The target is a DNA-binding transcriptional regulator of the FrmR family from Euzebya, possibly a single domain of the protein.

Target sequence: MNTDRIPTEARADAIKRLRRAAGQLQAVARVLEEGGGDCVAVLRQLAAGKAAAERAGLKLLSAGLVECLTEAREDDLSTEEFEKLFMTLA

The site is mostly helical. Its hydrophobic residues include Leu58, Leu61, Leu65, Val66, Leu69, Phe86 and Met87, and its charged ones Glu54, Arg55, Lys59, Glu67 and Glu83. A 66-residue minibinder met this surface with two helices.

Starting design: SPVEKVKALKDRLAKQFAEQQARKKAAILAAGDEIKPDQLQALKNKDPLVAEFNKDTVEQVEKKMQ

Here is the predicted structure of the unmutated complex.
Amino acid sequence: MNTDRIPTEARADAIKRLRRAAGQLQAVARVLEEGGGDCVAVLRQLAAGKAAAERAGLKLLSAGLVECLTEAREDDLSTEEFEKLFMTLA
Amino acid sequence: SPVEKVKALKDRLAKQFAEQQARKKAAILAAGDEIKPDQLQALKNKDPLVAEFNKDTVEQVEKKMQ
Repeated sequence: MNTDRIPTEARADAIKRLRRAAGQLQAVARVLEEGGGDCVAVLRQLAAGKAAAERAGLKLLSAGLVECLTEAREDDLSTEEFEKLFMTLA
Repeated sequence: SPVEKVKALKDRLAKQFAEQQARKKAAILAAGDEIKPDQLQALKNKDPLVAEFNKDTVEQVEKKMQ
């Protein structure tokens, strides 16, 4: 399944969420590089970045599933493939 | 119909997710540990994501079929 099948609005939202998550992870890396950071705060920020990426993935998966169920094509993901991806991201 | 398919899939995913959560809790308990508040919260943090996924997916299929 090609990502171009996902509606423009859903792709734009997923991109924005992914860029926010990437910014969070880069901030964590910079704190570790600079040193002197609080370890609990660093790990909490890392967890927030991980959660943001997972949410972005589930949003993208939801949009892809909607397209496969409502506009069937030869390049559809199977139900089993969707289930596997869901269990990976959830 | 797409609506029936998405509702059936939603039910299967909810069941699979609940089974996964139960296995995670059982593994902690089998190790002889109590389930600590941090571990319980980590397990619960996924519940809102799954609920949102299921709600959004069903709603969007329903809208597209109307």

All structures and binding effects here were computed, and only experiments could confirm them. Each step was compared with the baseline, the best design up to that point. Substitutions always refer to the binder.

## Step 1: Q20R and K46M

With Q20R and K46M, predicted affinity fell. Binder Gln20 had rested on target Met87, while Lys46 had formed a salt bridge with target Glu54. Methionine cannot pair charges, a possible cause, but the variant's placement was too uncertain to tell.

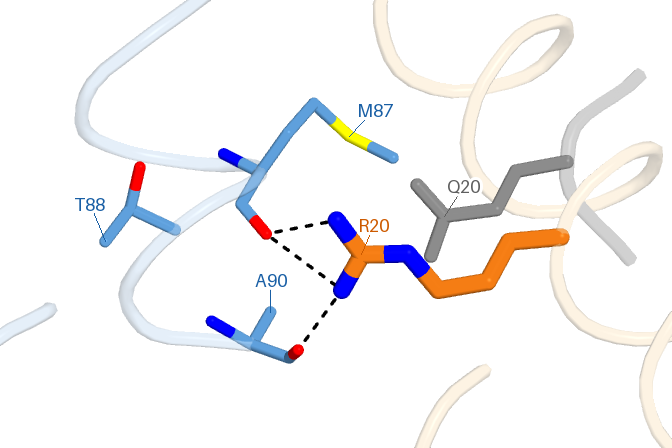
Q20R near target Met87, Thr88 and Ala90, with the old side chain gray, the new one orange and target residues blue. These views use one predicted model apiece and draw its polar contacts as dashes; a bond that most other predictions lack is treated as absent in the text.

## Step 2: P2R and F53Y

P2R and F53Y lowered predicted affinity. Binder Pro2 had only grazed the target, whereas Phe53 had nestled among target Leu58, Leu61, Ser62, Leu65 and Phe86. No reliable pose emerged, though a hydroxyl may suit those mostly oily surroundings poorly.

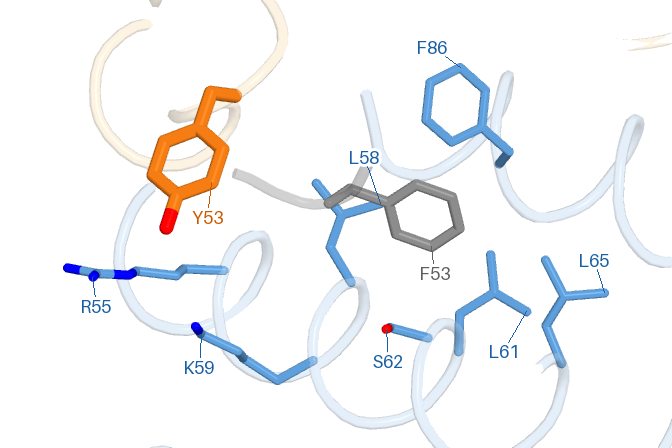
F53Y, laid onto the earlier design's pose, with target Leu58, Leu61, Ser62, Leu65 and Phe86.

## Step 3: P2I and Q60W

After P2I and Q60W, predicted affinity dropped. Gln60, on the binder's second helix, had lain against target Val66. Tryptophan may have been too bulky, but its contacts could not be established.

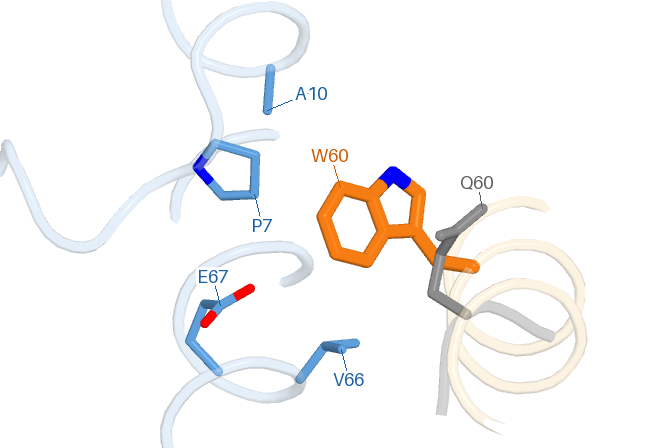
Q60W near target Val66 and Glu67.

## Step 4: P2M and V61E

Pairing P2M with V61E reduced predicted affinity. Binder Val61 had touched target Val66 and Thr70. The new arrangement was unclear, but covering a carboxylate with uncharged neighbours is generally costly.

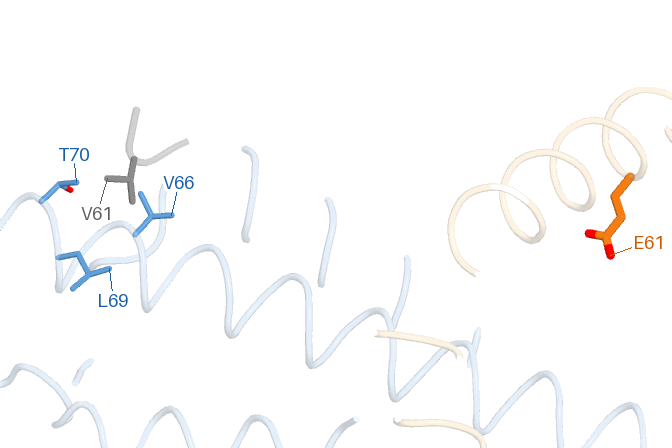
V61E, laid onto the earlier design's pose, with target Val66, Leu69 and Thr70.

## Step 5: P2F and T57Q

P2F and T57Q brought a fall in predicted affinity. Binder Thr57 had hydrogen-bonded to target Ser62 while touching Leu65. The longer glutamine might overshoot that partner, although the model could not settle on a complex.

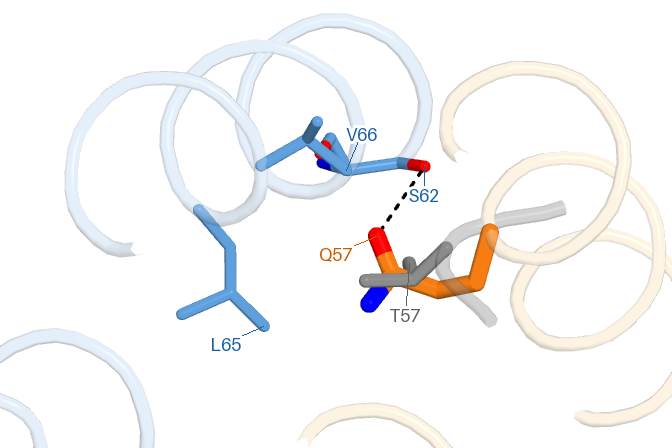
T57Q beside target Ser62, Leu65 and Val66.

## Step 6: P2F and F53V

When P2F came with F53V, predicted affinity declined, and the docking was doubtful. Valine probably could not span target Leu58, Leu61 and Phe86 as the ring had. Because position 2 never changed alone, its share in these losses remained unknown.

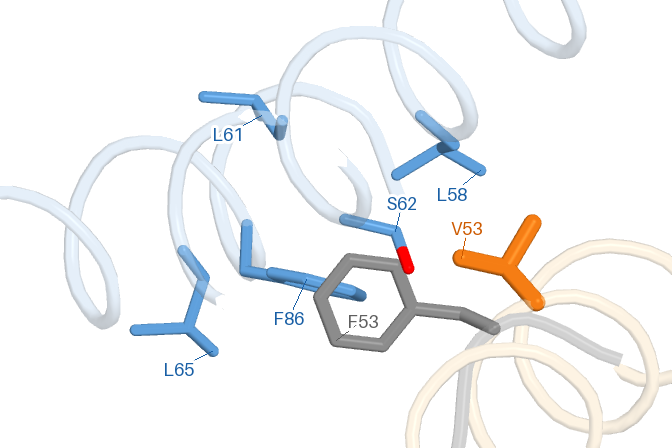
F53V among target Leu58, Leu61, Ser62, Leu65 and Phe86.

## Step 7: L13W and Q16E

L13W with Q16E sent predicted affinity down. On the binder's first helix, Leu13 had contacted target Glu83 and Phe86, and Gln16 had hydrogen-bonded to Glu83. Crowding and repulsion between glutamates are both plausible, with no dependable structure to distinguish them.

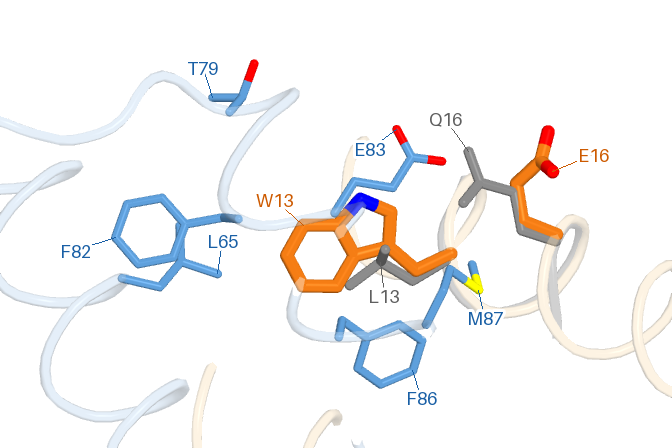
L13W and Q16E near target Glu83, Phe86 and Met87.

## Step 8: L13F, K46I and Q60R

For L13F, K46I and Q60R, predicted affinity was lower and the binding mode unresolved. The binder again put a ring at position 13 and gave up the charge that paired with target Glu54. Either could have mattered, as could Arg60.

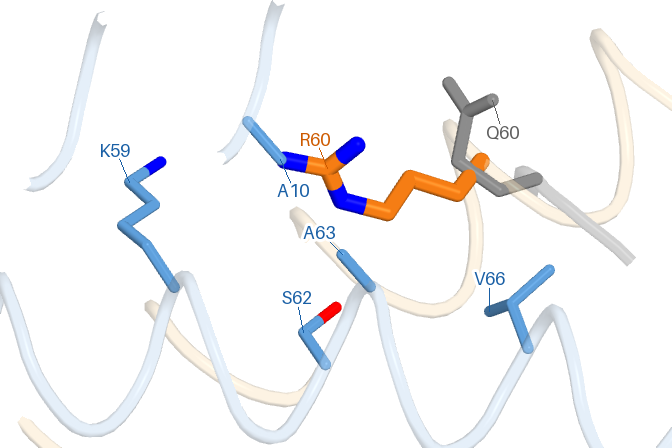
Q60R near target Lys59, Ser62 and Val66.

## Step 9: L9Y and L49I

Introducing L9Y and L49I decreased predicted affinity. Binder Leu9 had leaned on target Leu65 and Glu83, and Leu49 on target Arg55 and Leu58. The altered shapes may have fitted poorly, but no trustworthy pose showed how. The starting design remained the baseline.

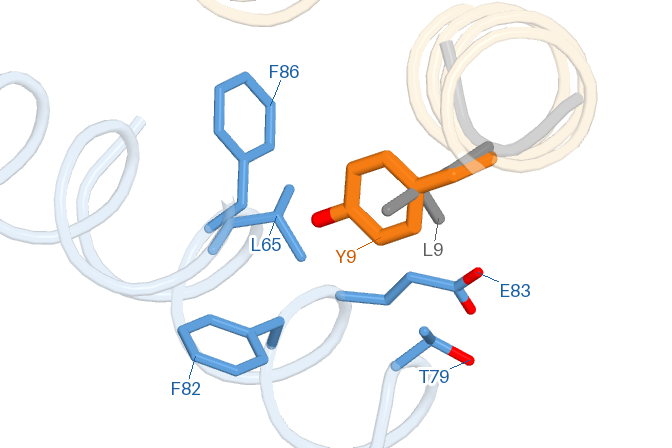
L9Y near target Leu65, Thr79 and Glu83.

## Step 10: L13M and D56T

With L13M and D56T, predicted affinity rose sharply. Binder Met13 kept leucine's contacts with target Glu83 and Phe86, its flexible chain perhaps fitting more comfortably. Thr56 gave up aspartate's salt bridge to target Lys59 and only brushed Ser62.

Elsewhere, binder Phe17 reached target Phe86, Gln20 hydrogen-bonded to the backbone of target Ala90, and Asp38 paired with target Arg44, while Glu52 stopped packing against target Lys59. This suggests a broader settling of the interface, attributable to neither substitution alone. Both entered the baseline.

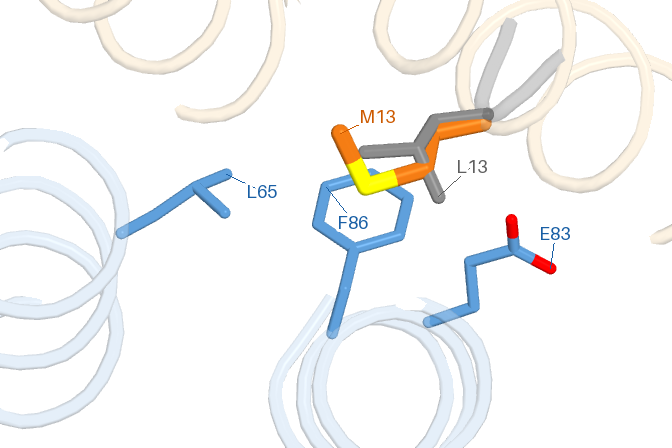
L13M with target Leu65, Glu83 and Phe86.

## Step 11: V6L and Q16R

V6L and Q16R raised predicted affinity. Binder Leu6, like valine, lay on target Leu69. Arg16 retained the contact with target Met87 and replaced a hydrogen bond to Glu83 with packing and a salt bridge. Binder Pro2 gained contact with target Thr70, while Phe17 left target Phe86. The charge pairing is an appealing explanation, though the larger leucine may have helped too. Both substitutions were kept.

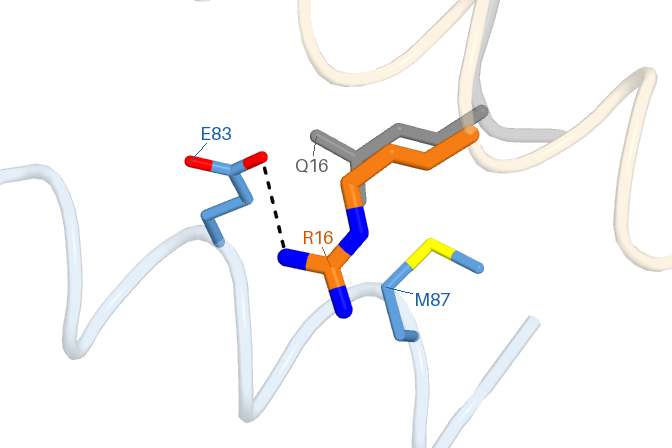
Q16R with target Glu83 and Met87.

## Step 12: K5M and L6F

After K5M and L6F, predicted affinity fell steeply. Both binder positions still touched target Leu69, Phe6 also reached target Leu65, and Lys64 added contact with target Val66. These contacts do not explain the loss: touching more of the target did not ensure a better design.

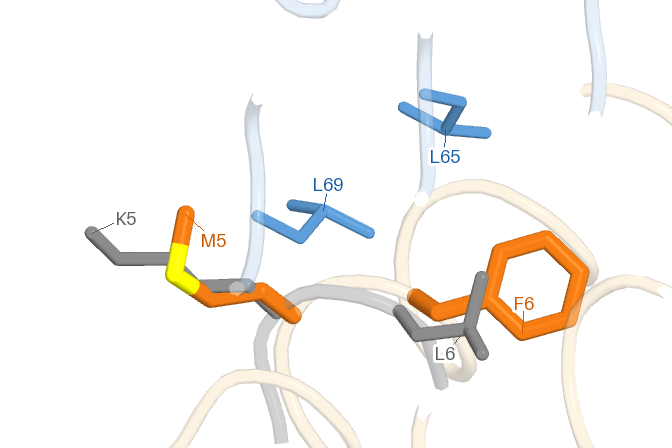
L6F and K5M beside target Leu65 and Leu69.

## Step 13: L9F, R16Y and K46L

Combining L9F, R16Y and K46L cut predicted affinity severely. Binder Leu9 had been sitting against target Leu65 and Thr79, and the other two substitutions removed the charges facing target Glu83 and Glu54. Losing both salt bridges is a likely reason, though the new complex was poorly defined.

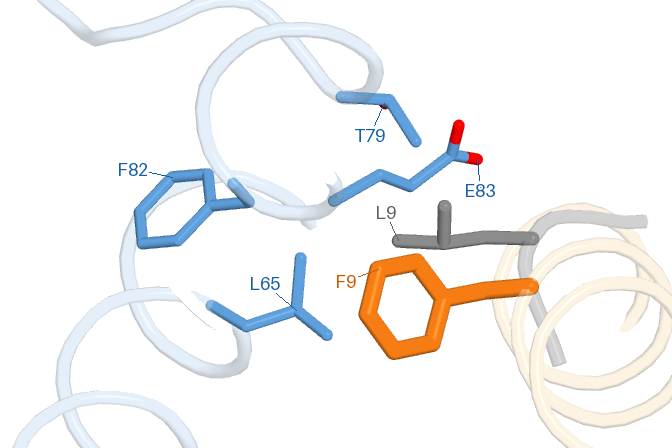
L9F near target Leu65, Thr79, Phe82 and Glu83.

## Step 14: L6M, L9M and F53H

L6M, L9M and F53H produced a large drop in predicted affinity, with no convincing placement. The binder's methionines preserved the hydrophobic character facing target Leu69 and Leu65. Histidine put a smaller, polar ring where phenylalanine had met target Leu58, Leu61 and Phe86, making it the more natural suspect.

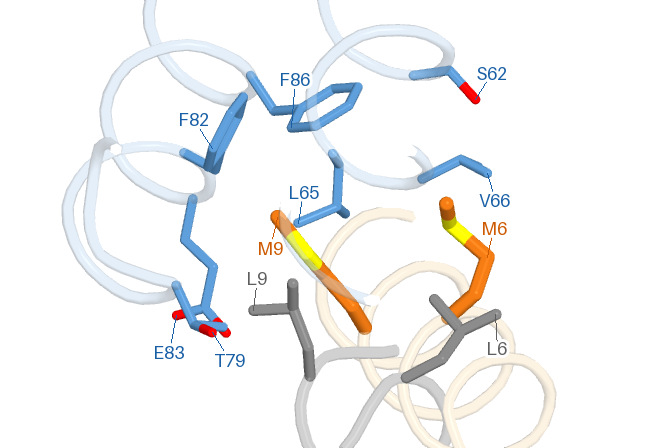
L9M and L6M near target Leu65, Val66 and Thr79.

## Step 15: F53V and K64Y

With F53V and K64Y, predicted affinity ended far lower. The binder lost its ring at position 53 and the lysine that had bridged target Glu67 and Glu71. Weaker packing and charge pairing could both have contributed, but the geometry remained uncertain.

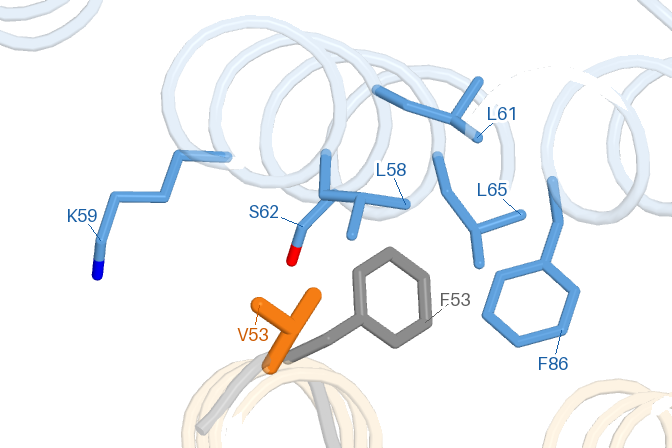
F53V with target Leu58, Leu61, Ser62 and Phe86.

## Step 16: R16N and K64Y

R16N and K64Y made predicted affinity plunge. Binder Asn16 held target Glu83 by a hydrogen bond instead of a salt bridge. Tyr64 hydrogen-bonded to the backbone of target Thr70 but lost the pairings with Glu67 and Glu71. Binder Pro2 and Val61 also parted from target Thr70. Neutral hydrogen bonds apparently compensated poorly for the charges, and the step 11 design stayed the baseline.

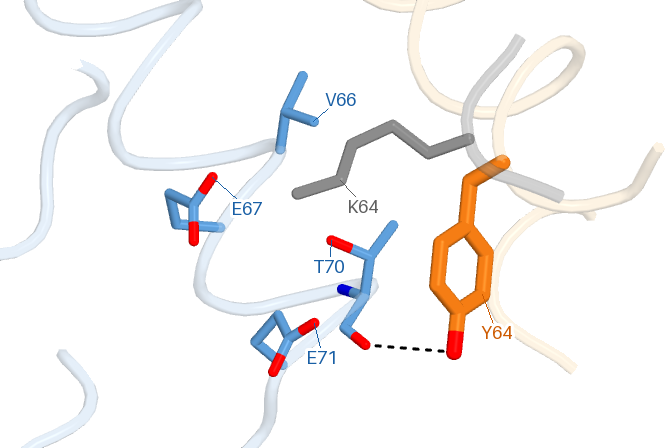
K64Y near target Glu67, Thr70 and Glu71.

## Step 17: P48K, L49D and N54F

With P48K, L49D and N54F, predicted affinity rose. Binder position 48 made no lasting target contact before or after. Asp49 still lay against target Arg55 and added a salt bridge to it. Phe54 reached target Phe86, whereas asparagine had lacked a stable partner.

Binder Met13 and Phe17 gained contacts with target Phe82 and Phe86, respectively. Binder Glu52 lost its salt bridges to target Arg55 and Lys59, and Arg16 stopped packing on target Glu83 but kept their charge pair. Fuller hydrophobic packing and the new salt bridge may have outweighed these losses. All three substitutions were retained.

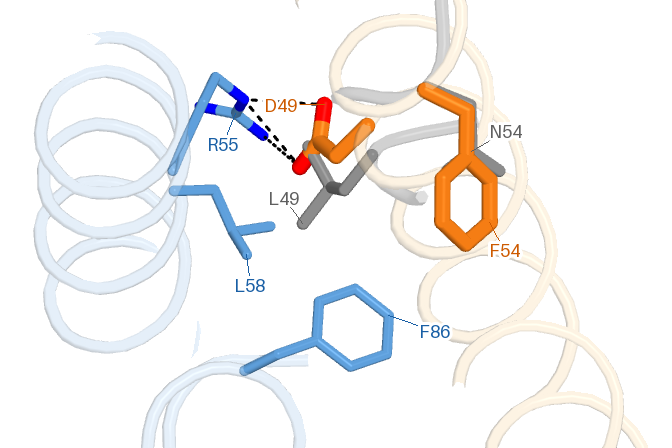
L49D and N54F with target Arg55, Leu58 and Phe86.

## What the predictions favor

The step 17 design was the best overall, with predicted affinity far above the start and a confidently modelled interface. It carried V6L, L13M, Q16R, P48K, L49D, N54F and D56T.

Final design: SPVEKLKALKDRMAKRFAEQQARKKAAILAAGDEIKPDQLQALKNKDKDVAEFFKTTVEQVEKKMQ

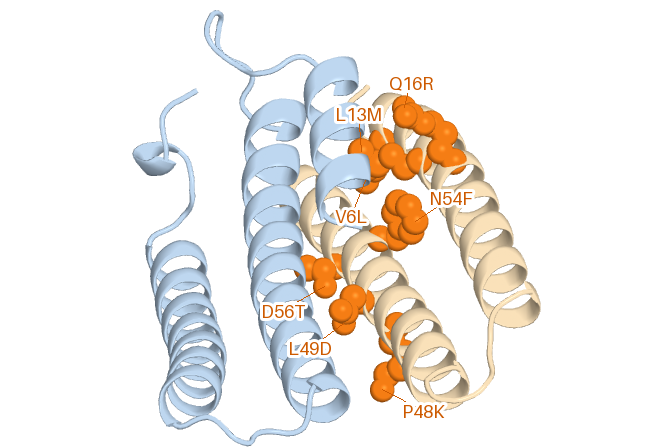
The final complex, target pale blue and binder pale orange, with side chains that differ from the start as orange spheres.

Since substitutions always came in groups, these preferences are inferences. The predictions favor a hydrophobic centre, with binder Met13, Phe17, Val50, Phe53 and Phe54 around target Phe86, and leucines at 6 and 9 against target Leu69 and Leu65. Alongside, binder Thr57 offers a short hydrogen-bonding side chain to target Ser62, and Val61 a small nonpolar one to target Val66.

Around this centre they favor complementary charges: binder Arg12 and Arg16 for target Glu83, Lys46 for Glu54, Lys64 for Glu67 and Glu71, Asp38 for Arg44, and Asp49 for Arg55. Salt bridges to target Lys59 appeared dispensable.

They argue against replacing binder Phe53 with smaller or more polar residues, putting aromatic rings at 6, 9 or 13, and removing the positive charges at 16, 46 and 64.